# A minibinder for a bacterial immunity protein 30 domain

The starting design was an 80-residue helical minibinder that lay against its target, a bacterial immunity protein 30 domain-containing protein, mainly through its fifth helix. All structures and binding outcomes described here were computed, not measured.

Target sequence: MKWNANLLQFFQKLTYNLVDYISDKDYKEFVRESLKLSSQALANNSVISPDILYGRLENLDEYDILTFMELDKETNPLVWSCIANCFALICYHLYQQSGEKYLPQIIESVDEETIEAYVSSYQQLIAENQKLADQLLALDLETILNDPLVDNYFGRAEIKND

Starting binder sequence: SREEREELLKLLMESEAIEEFIEEIKKAAEEGDNERLKEIVKAAKGKNGIEFIIAAAEYLKKKGDPATLLIFAIALAMSQ

Computed backbone of the complex, before any changes:
Amino acid sequence: MKWNANLLQFFQKLTYNLVDYISDKDYKEFVRESLKLSSQALANNSVISPDILYGRLENLDEYDILTFMELDKETNPLVWSCIANCFALICYHLYQQSGEKYLPQIIESVDEETIEAYVSSYQQLIAENQKLADQLLALDLETILNDPLVDNYFGRAEIKND
Amino acid sequence: SREEREELLKLLMESEAIEEFIEEIKKAAEEGDNERLKEIVKAAKGKNGIEFIIAAAEYLKKKGDPATLLIFAIALAMSQ
């Protein structure tokens, strides 16, 4: 089954709400920078190589999302689950667009279960955290609808990385 | 006009159609039927237009139902 850029942009929006829940200042900034990079990569069919974004998820220096997820005992692991799955989904999309024949094994295994894992983790987070639930209730659906009438009803645009 | 849109939104949010739509979403979600979720949202947008979709989102926000809003938003994104 295919998924589209609208779903990925929505996951980015949801994931931005999670950044403030990362306890470590350096990990928080790394994820924030990586989300900014991923937004740039999605916006214009990208001058950004998918290998560059994949390096935020996993790299040889072990300064990456998967390593932080393993090491960070002070942050709710469901937060890291959403972050990791979000980046895996975006990387998969970028590799598909690039026509790259050879995918990293983590990306090669991405499928609809990756989406289900993201959604399940996020639902558990909003069940446990009323502030996050309230943030979700406040989201504008502009990214998903991609319709000029949306701005009239929601009254604001998504904050962009420009 | 902004006033006309706000009045239409209010009327739609009070309608039986919105309540029926939301119950269909909840039922499909409970059954784990992602394809049906997409079909329900796609059909509603096609039949009732974008204003109905906006009204459904606002209805869920006012009810304070974030779990259903999340599922609705996912189904909407997948149906685009």
């Amino acid at each position: 089954m295919k998924w589209n850029a609208n779903l990925l942009q929505f996951f980015q929006k949801l994931t931005y709400n999670l950044v403030d829940y990362i306890s470590d200042k350096d990990y928080k900034e790394f994820v924030r920078e990586s989300l900014k990079l991923s937004s740039q990569a999605l916006a214009n069919n990208s001058v950004i190589s998918p290998d560059i974004l994949y390096g935020r998820l996993e790299n040889l220096d072990e300064y990456d999302i998967l390593t932080f997820m393993e090491l960070d005992k002070e942050t709710n692991p469901l937060v890291w689950s959403c972050i990791a799955n979000c980046f895996a989904l975006i990387c998969y999309h970028l590799y598909q667009q690039s026509g790259e024949k050879y995918l990293p094994q983590i990306i090669e295994s991405v499928d609809e279960e990756t989406i289900e894992a993201y959604v399940s983790s996020y639902q558990q987070l909003i069940a446990e955290n009323q502030k996050l639930a309230d943030q979700l209730l406040a989201l504008d659906l502009e990214t998903i609808l991609n319709d000029p009438l949306v701005d009239n009803y929601f009254g604001r645009a998504e904050i962009k990385n420009d | 006009s902004r006033e006309e849109r706000e009045e239409l939104l209010k009327l739609l949010m009070e309608s039986e159609a919105i309540e029926e739509f939301i119950e269909e979403i909840k039922k499909a979600a409970e059954e784990g039927d992602n394809e049906r979720l997409k079909e329900i949202v796609k059909a509603a947008k096609g039949k009732n237009g974008i204003e109905f979709i906006i009204a459904a989102a606002e209805y869920l926000k006012k009810k304070g139902d974030p779990a259903t809003l999340l599922i609705f938003a996912i189904a909407l994104a997948m149906s685009q």

Along binder helix 5, Pro66, Leu69, Leu70, Ala73, Ile74, Leu76 and Ala77 met a largely hydrophobic target surface that included Leu7, Phe10, Tyr122, Leu137 and Ile144. The binder's Arg5 and Leu9 in helix 1 and Ile54 in helix 4 rested on target Tyr153, and its Lys61 hydrogen-bonded to the backbone of target Leu139. Each trial made one swap in the baseline, the best design up to that point, and was compared with it.

## Helix 4 near target Leu137 and Tyr153

In trial 1, swapping leucine 60 to valine was predicted to be detrimental to binding. Leu60 had only grazed target Leu137, and the shorter valine made no consistent contact. Elsewhere, binder Arg5 and Ile54 left target Tyr153 and binder Lys61 left Leu137, although new contacts included a salt bridge from Arg5 to target Glu142. Valine suits helices less well than leucine, so it may have unsettled helix 4. The swap was dropped.

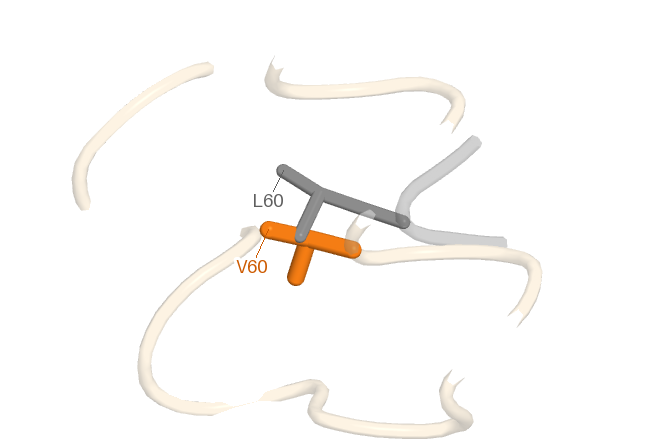
Leucine 60 to valine, with the old side chain gray and the new one orange; target residues, blue in these close-ups, are too distant to be drawn here. In every panel, a dashed line is a polar contact in that particular model; the text follows the consensus of the predictions, so the two can differ.

Trial 2 looked at isoleucine 54 to glutamate, and the predicted call was little change in binding. Ile54 had rested on target Tyr153, whereas the glutamate only brushed target Leu145. Trading a hydrophobic contact for a charge at no evident cost suggested that this position contributed little. The baseline kept isoleucine.

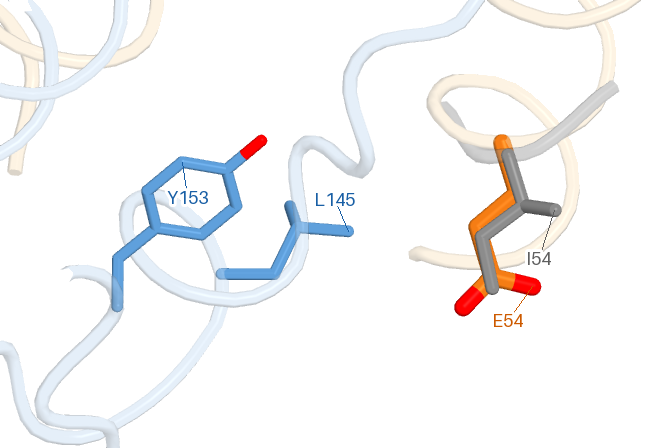
Isoleucine 54 to glutamate, with target Leu145 and Tyr153.

## The middle and end of helix 5

In trial 3, leucine 70 to aspartate seemed to hurt predicted binding severely. Leu70 had nestled against target Phe10, Tyr122 and Gln123, but the variant could not be placed reliably on the target at all. A short, charged side chain would probably lose the hydrophobic contact and be costly to shield from water beside those aromatic rings. Leucine stayed.

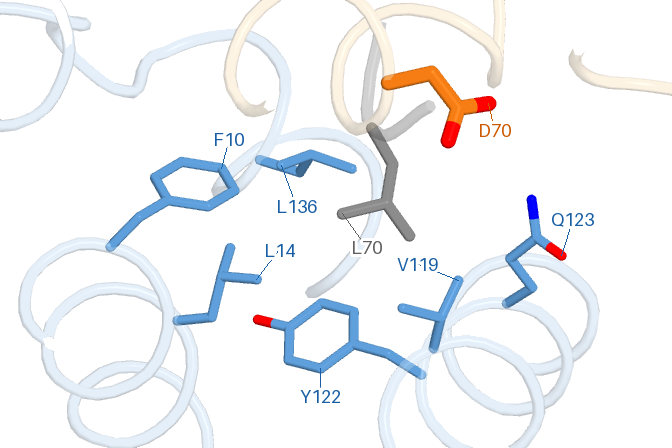
Leucine 70 to aspartate, laid onto the earlier design's pose, with target Phe10, Leu14, Val119, Tyr122, Gln123 and Leu136.

Trial 4 gave reason to expect that methionine 78 to alanine would make binding neither stronger nor weaker. The methionine had made glancing contact with target Met1 and Leu7, and the alanine did the same with Lys2 and Asn4. With so little resting on it, the long side chain was apparently dispensable. The swap was not kept.

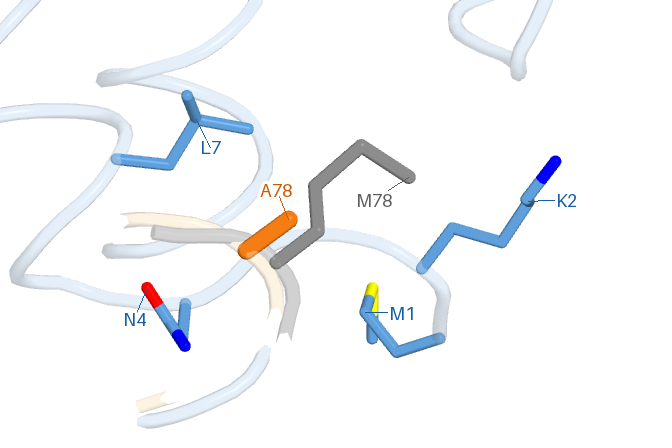
Methionine 78 to alanine, with target Met1, Lys2, Asn4 and Leu7.

## Helix 4 along target Glu142 to Tyr153

With isoleucine 54 changed to methionine in trial 5, the binder was predicted to bind much as before. The flexible side chain lay against target Glu142 in place of Tyr153. Together with the glutamate result, this suggested a position tolerant of quite different chemistry. The baseline was unchanged.

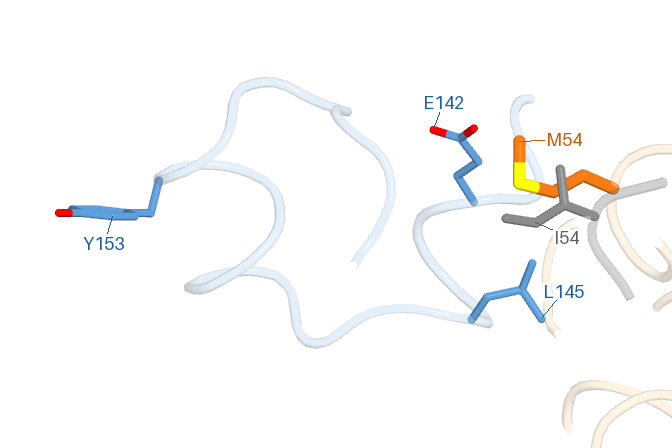
Isoleucine 54 to methionine, with target Glu142, Leu145 and Tyr153.

Had trial 6's swap of isoleucine 50 to leucine been adopted, the target would have been held about equally tightly, according to the prediction. Ile50 had skimmed target Leu145, Asp147 and Leu149, while leucine settled against Leu145, Leu149 and Val150. Closer hydrophobic contact thus brought no evident reward on this part of the target, and isoleucine stayed.

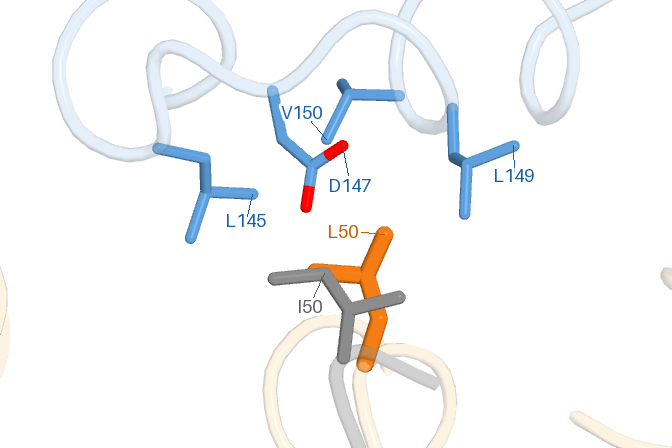
Isoleucine 50 to leucine, with target Leu145, Asp147, Leu149 and Val150.

## The two ends of helix 5

For binding to the target, alanine 77 to leucine in trial 7 was predicted to be beneficial. Ala77 had touched target Leu7 and Ile144 and made a backbone hydrogen bond to Asn4. Leucine preserved all of this and also reached Asn6 and Phe10, probably filling hydrophobic space that a methyl group had left empty.

Binder Arg5 and Ile54 also moved from target Tyr153 to Glu142. Arg5 had formed the same salt bridge in the Val60 variant, so that pairing alone was no guarantee of a gain. The Leu77 design became the baseline.

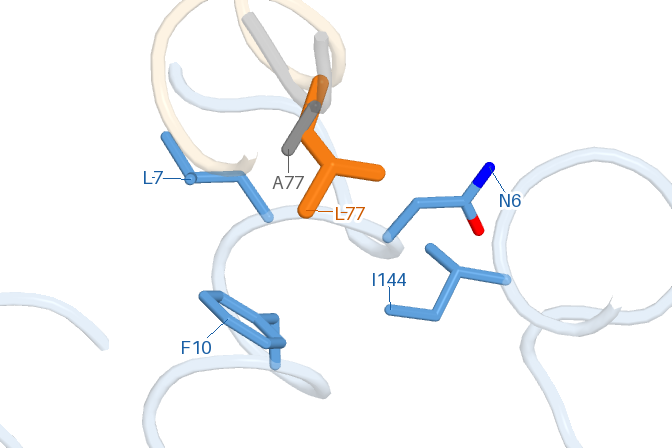
Alanine 77 to leucine, with target Asn6, Leu7, Phe10 and Ile144.

Trial 8 examined proline 66 to alanine, which was predicted to do essentially nothing to binding. At the start of helix 5, the proline ring had touched target Ile126, Ala133, Leu136 and Leu137. Alanine retained only Ala133 and Leu137, which was apparently enough. Proline remained in the baseline.

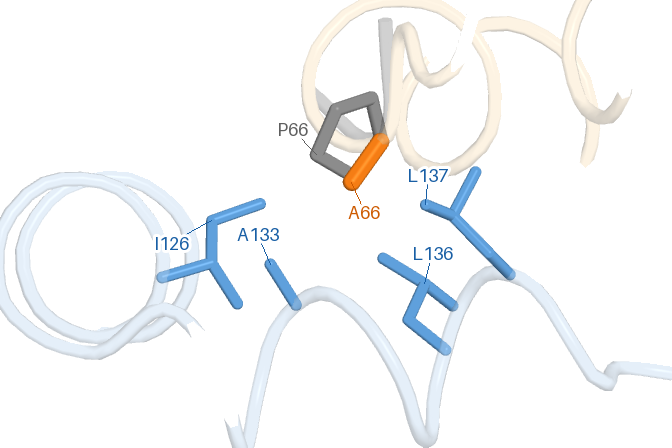
Proline 66 to alanine, with target Ile126, Ala133, Leu136 and Leu137.

In trial 9, glutamine 80 to isoleucine seemed binding-neutral in the prediction. The terminal glutamine had lain loosely near target Asn4, Asn6 and Leu145, whereas isoleucine pressed against Asn4, Leu149, Val150 and Tyr153. Meanwhile, binder Ala57, Lys61 and Leu69 lost contacts along target Ala138 to Leu141. These losses may have offset the gain, or a mobile chain end may offer little grip. The swap was set aside.

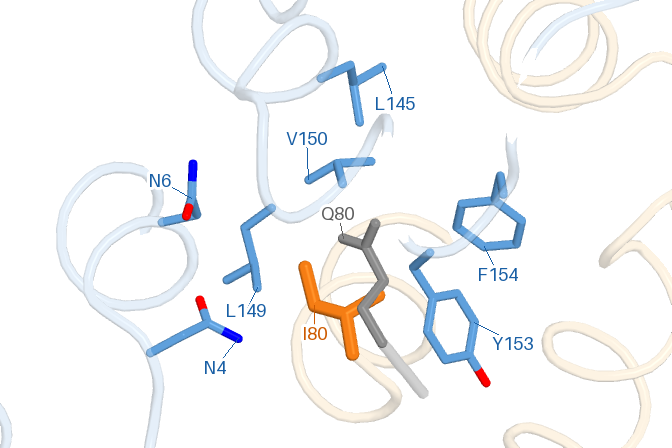
Glutamine 80 to isoleucine, with target Asn4, Asn6, Leu145, Leu149, Val150, Tyr153 and Phe154.

There was reason to expect that leucine 77 to isoleucine, in trial 10, would leave binding strength about where it was. Isoleucine met the same target residues, Asn6, Leu7, Phe10 and Ile144, but the backbone hydrogen bond to Asn4 disappeared. Hydrophobic bulk therefore seemed to matter more here than branching or that bond. Leu77 was retained.

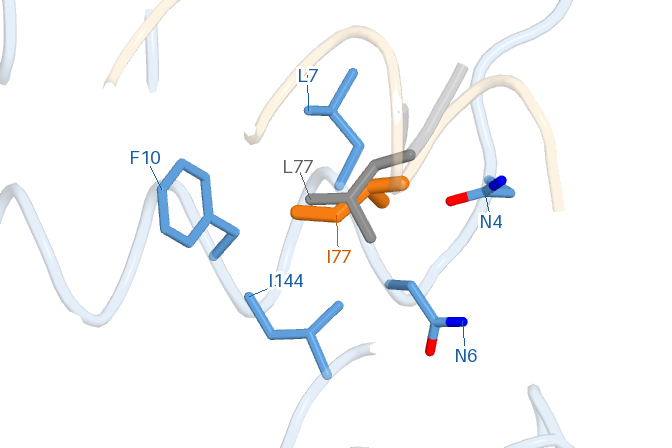
Leucine 77 to isoleucine, with target Asn4, Asn6, Leu7, Phe10 and Ile144.

## The flanks of helix 5

After leucine 76 was swapped to isoleucine in trial 11, the modelled binder took to the target about as readily as before. Leu76 had leaned on target Leu141 and Leu145, and isoleucine kept only Leu145. Direct contact with Leu141 appeared unnecessary at this position. The baseline did not change.

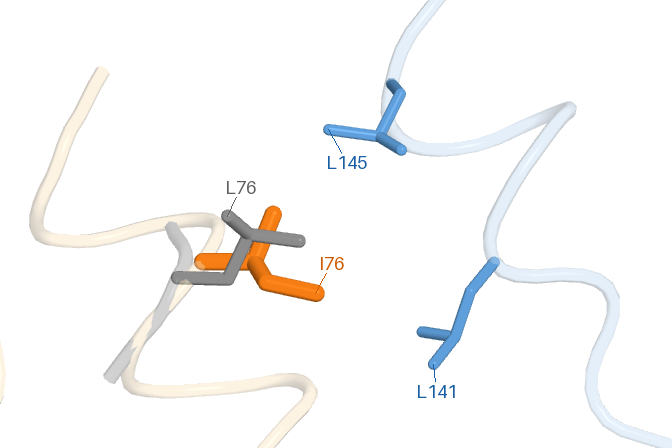
Leucine 76 to isoleucine, with target Leu141 and Leu145.

Adopting isoleucine 71 to threonine, the swap in trial 12, was expected to leave the target held about as tightly. Ile71 had rested against target Gln123, and the threonine hydrogen-bonded to it instead. Glutamine offers both a short carbon chain and a polar amide, which may be why either partner served. Isoleucine stayed.

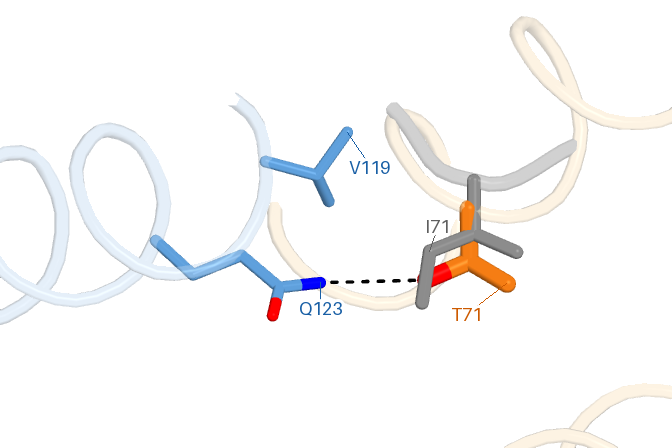
Isoleucine 71 to threonine, with target Val119 and Gln123.

In trial 13, leucine 76 to tyrosine was computed to be beneficial for binding. Tyrosine kept target Leu145 and gave up Leu141, just as isoleucine had, so its own contacts did not explain the gain. Elsewhere, binder Ile50 met target Asn146, Leu69 met Leu141 and Leu70 regained Gln123, while some contacts around target Ala138 to Leu141 lapsed. The larger ring may have seated the binder more favorably. This design, with Tyr76 and Leu77, became the baseline.

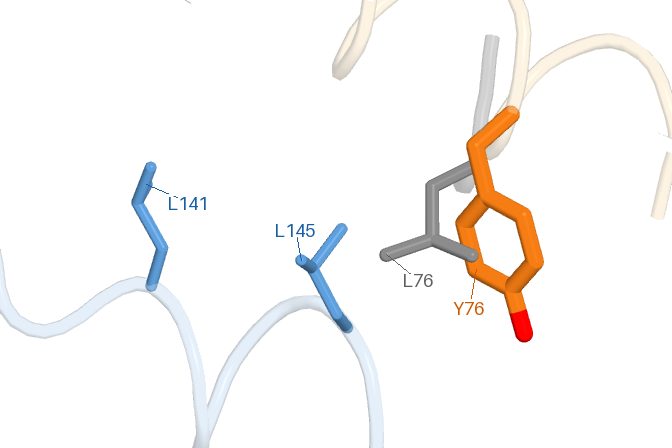
Leucine 76 to tyrosine, with target Leu141 and Leu145.

## The face toward target Phe10

Trial 14 looked at alanine 73 to tyrosine, and the predicted call was no real effect on binding. Ala73 had touched only target Phe10. Tyrosine added Leu141 and Ile144 and hydrogen-bonded to the backbone of Leu139, while binder Lys61 lost its own bond to that backbone. Lys61 formed a salt bridge with target Asp140, but binder Glu58 also came close to that like charge. Gains and losses plausibly cancelled, and alanine was kept.

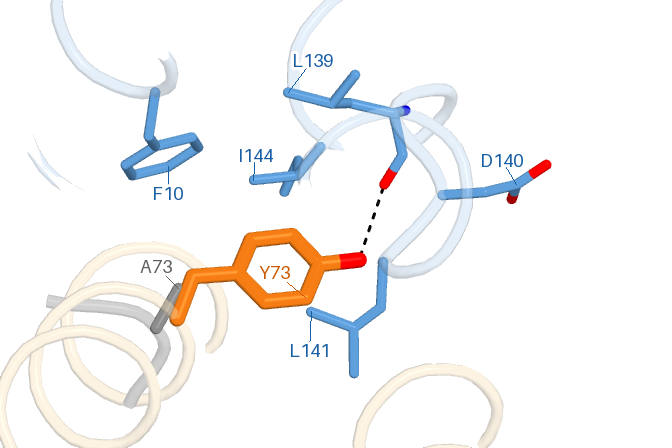
Alanine 73 to tyrosine, with target Phe10, Leu139, Asp140, Leu141 and Ile144.

In trial 15, leucine 70 to tryptophan appeared to damage predicted binding badly. In the baseline, Leu70 was surrounded by target Phe10, Leu14, Val119, Tyr122 and Gln123, and with tryptophan no trustworthy binding pose emerged. The rigid double ring was probably too large for this pocket. Alongside the aspartate result, this suggested that both size and hydrophobicity mattered. The swap was rejected.

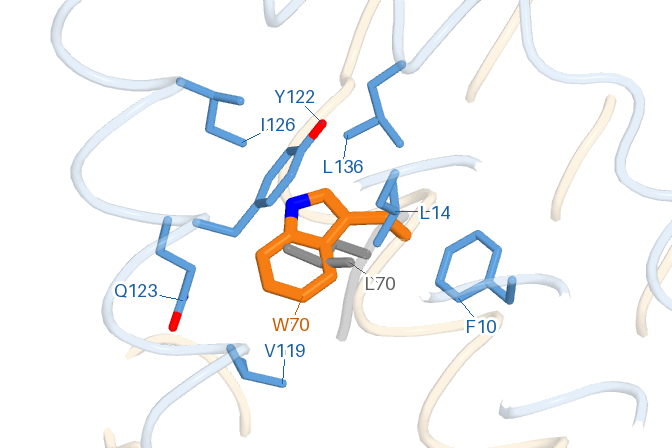
Leucine 70 to tryptophan, laid onto the earlier design's pose, with target Phe10, Leu14, Val119, Tyr122, Gln123, Ile126 and Leu136.

## Beside target Leu145 and Gln123

Trial 16 gave reason to expect that isoleucine 53 to phenylalanine would neither strengthen nor weaken binding. Ile53, in helix 4, had sat against target Leu145, which the aromatic ring merely grazed. Binder Ile50 picked up contact with Leu145 and may have compensated. The baseline kept Ile53.

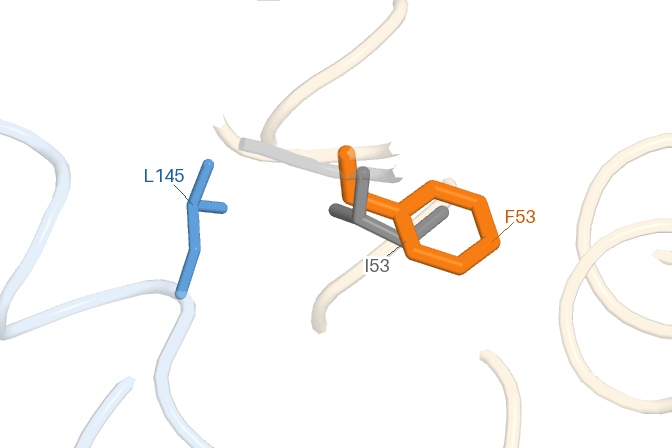
Isoleucine 53 to phenylalanine, with target Leu145.

With isoleucine 71 swapped to leucine in trial 17, the binder was predicted to bind about as it had before. Leucine lay against target Gln123 just as isoleucine had. As with threonine, the outcome suggested that this position was undemanding, and the swap was not carried forward.

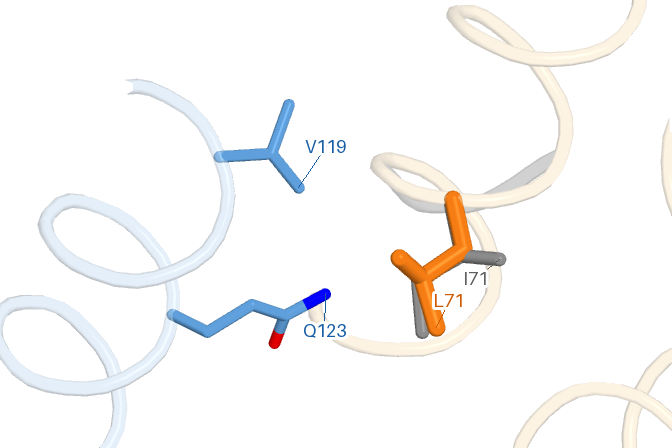
Isoleucine 71 to leucine, with the old binder laid onto the new pose and target Val119 and Gln123 drawn.

## What the target wants from a binder

The best design came from trial 13 and carried two swaps, alanine 77 to leucine and leucine 76 to tyrosine. It was predicted to bind far better than the starting design, with a confidently modelled interface.

Final binder sequence: SREEREELLKLLMESEAIEEFIEEIKKAAEEGDNERLKEIVKAAKGKNGIEFIIAAAEYLKKKGDPATLLIFAIAYLMSQ

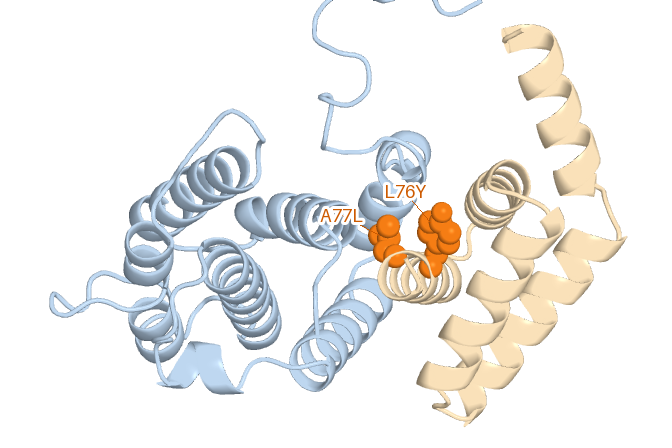
The whole final complex, with the target pale blue, the binder pale orange and the side chains that differ from the start shown as orange spheres.

The predictions favored a hydrophobic helix 5 fitted to the surface around target Phe10. Binder position 70 did best with leucine, a medium-sized nonpolar side chain. Position 77 favored leucine or isoleucine over alanine, reaching target Leu7, Phe10 and Ile144. Position 76, beside target Leu145, favored tyrosine over either of those aliphatic residues. Binder Leu69 and Ile74 completed this face, and Arg5 and Lys38 formed salt bridges with target Glu142 and Glu112, but none of these was varied.

Binder positions 50, 53, 54, 66, 71, 73, 78 and 80 tolerated the swaps tried, and extra contacts there brought no predicted gain. The predictions argued against valine at position 60 and, most strongly, against aspartate's charge or tryptophan's bulk at position 70.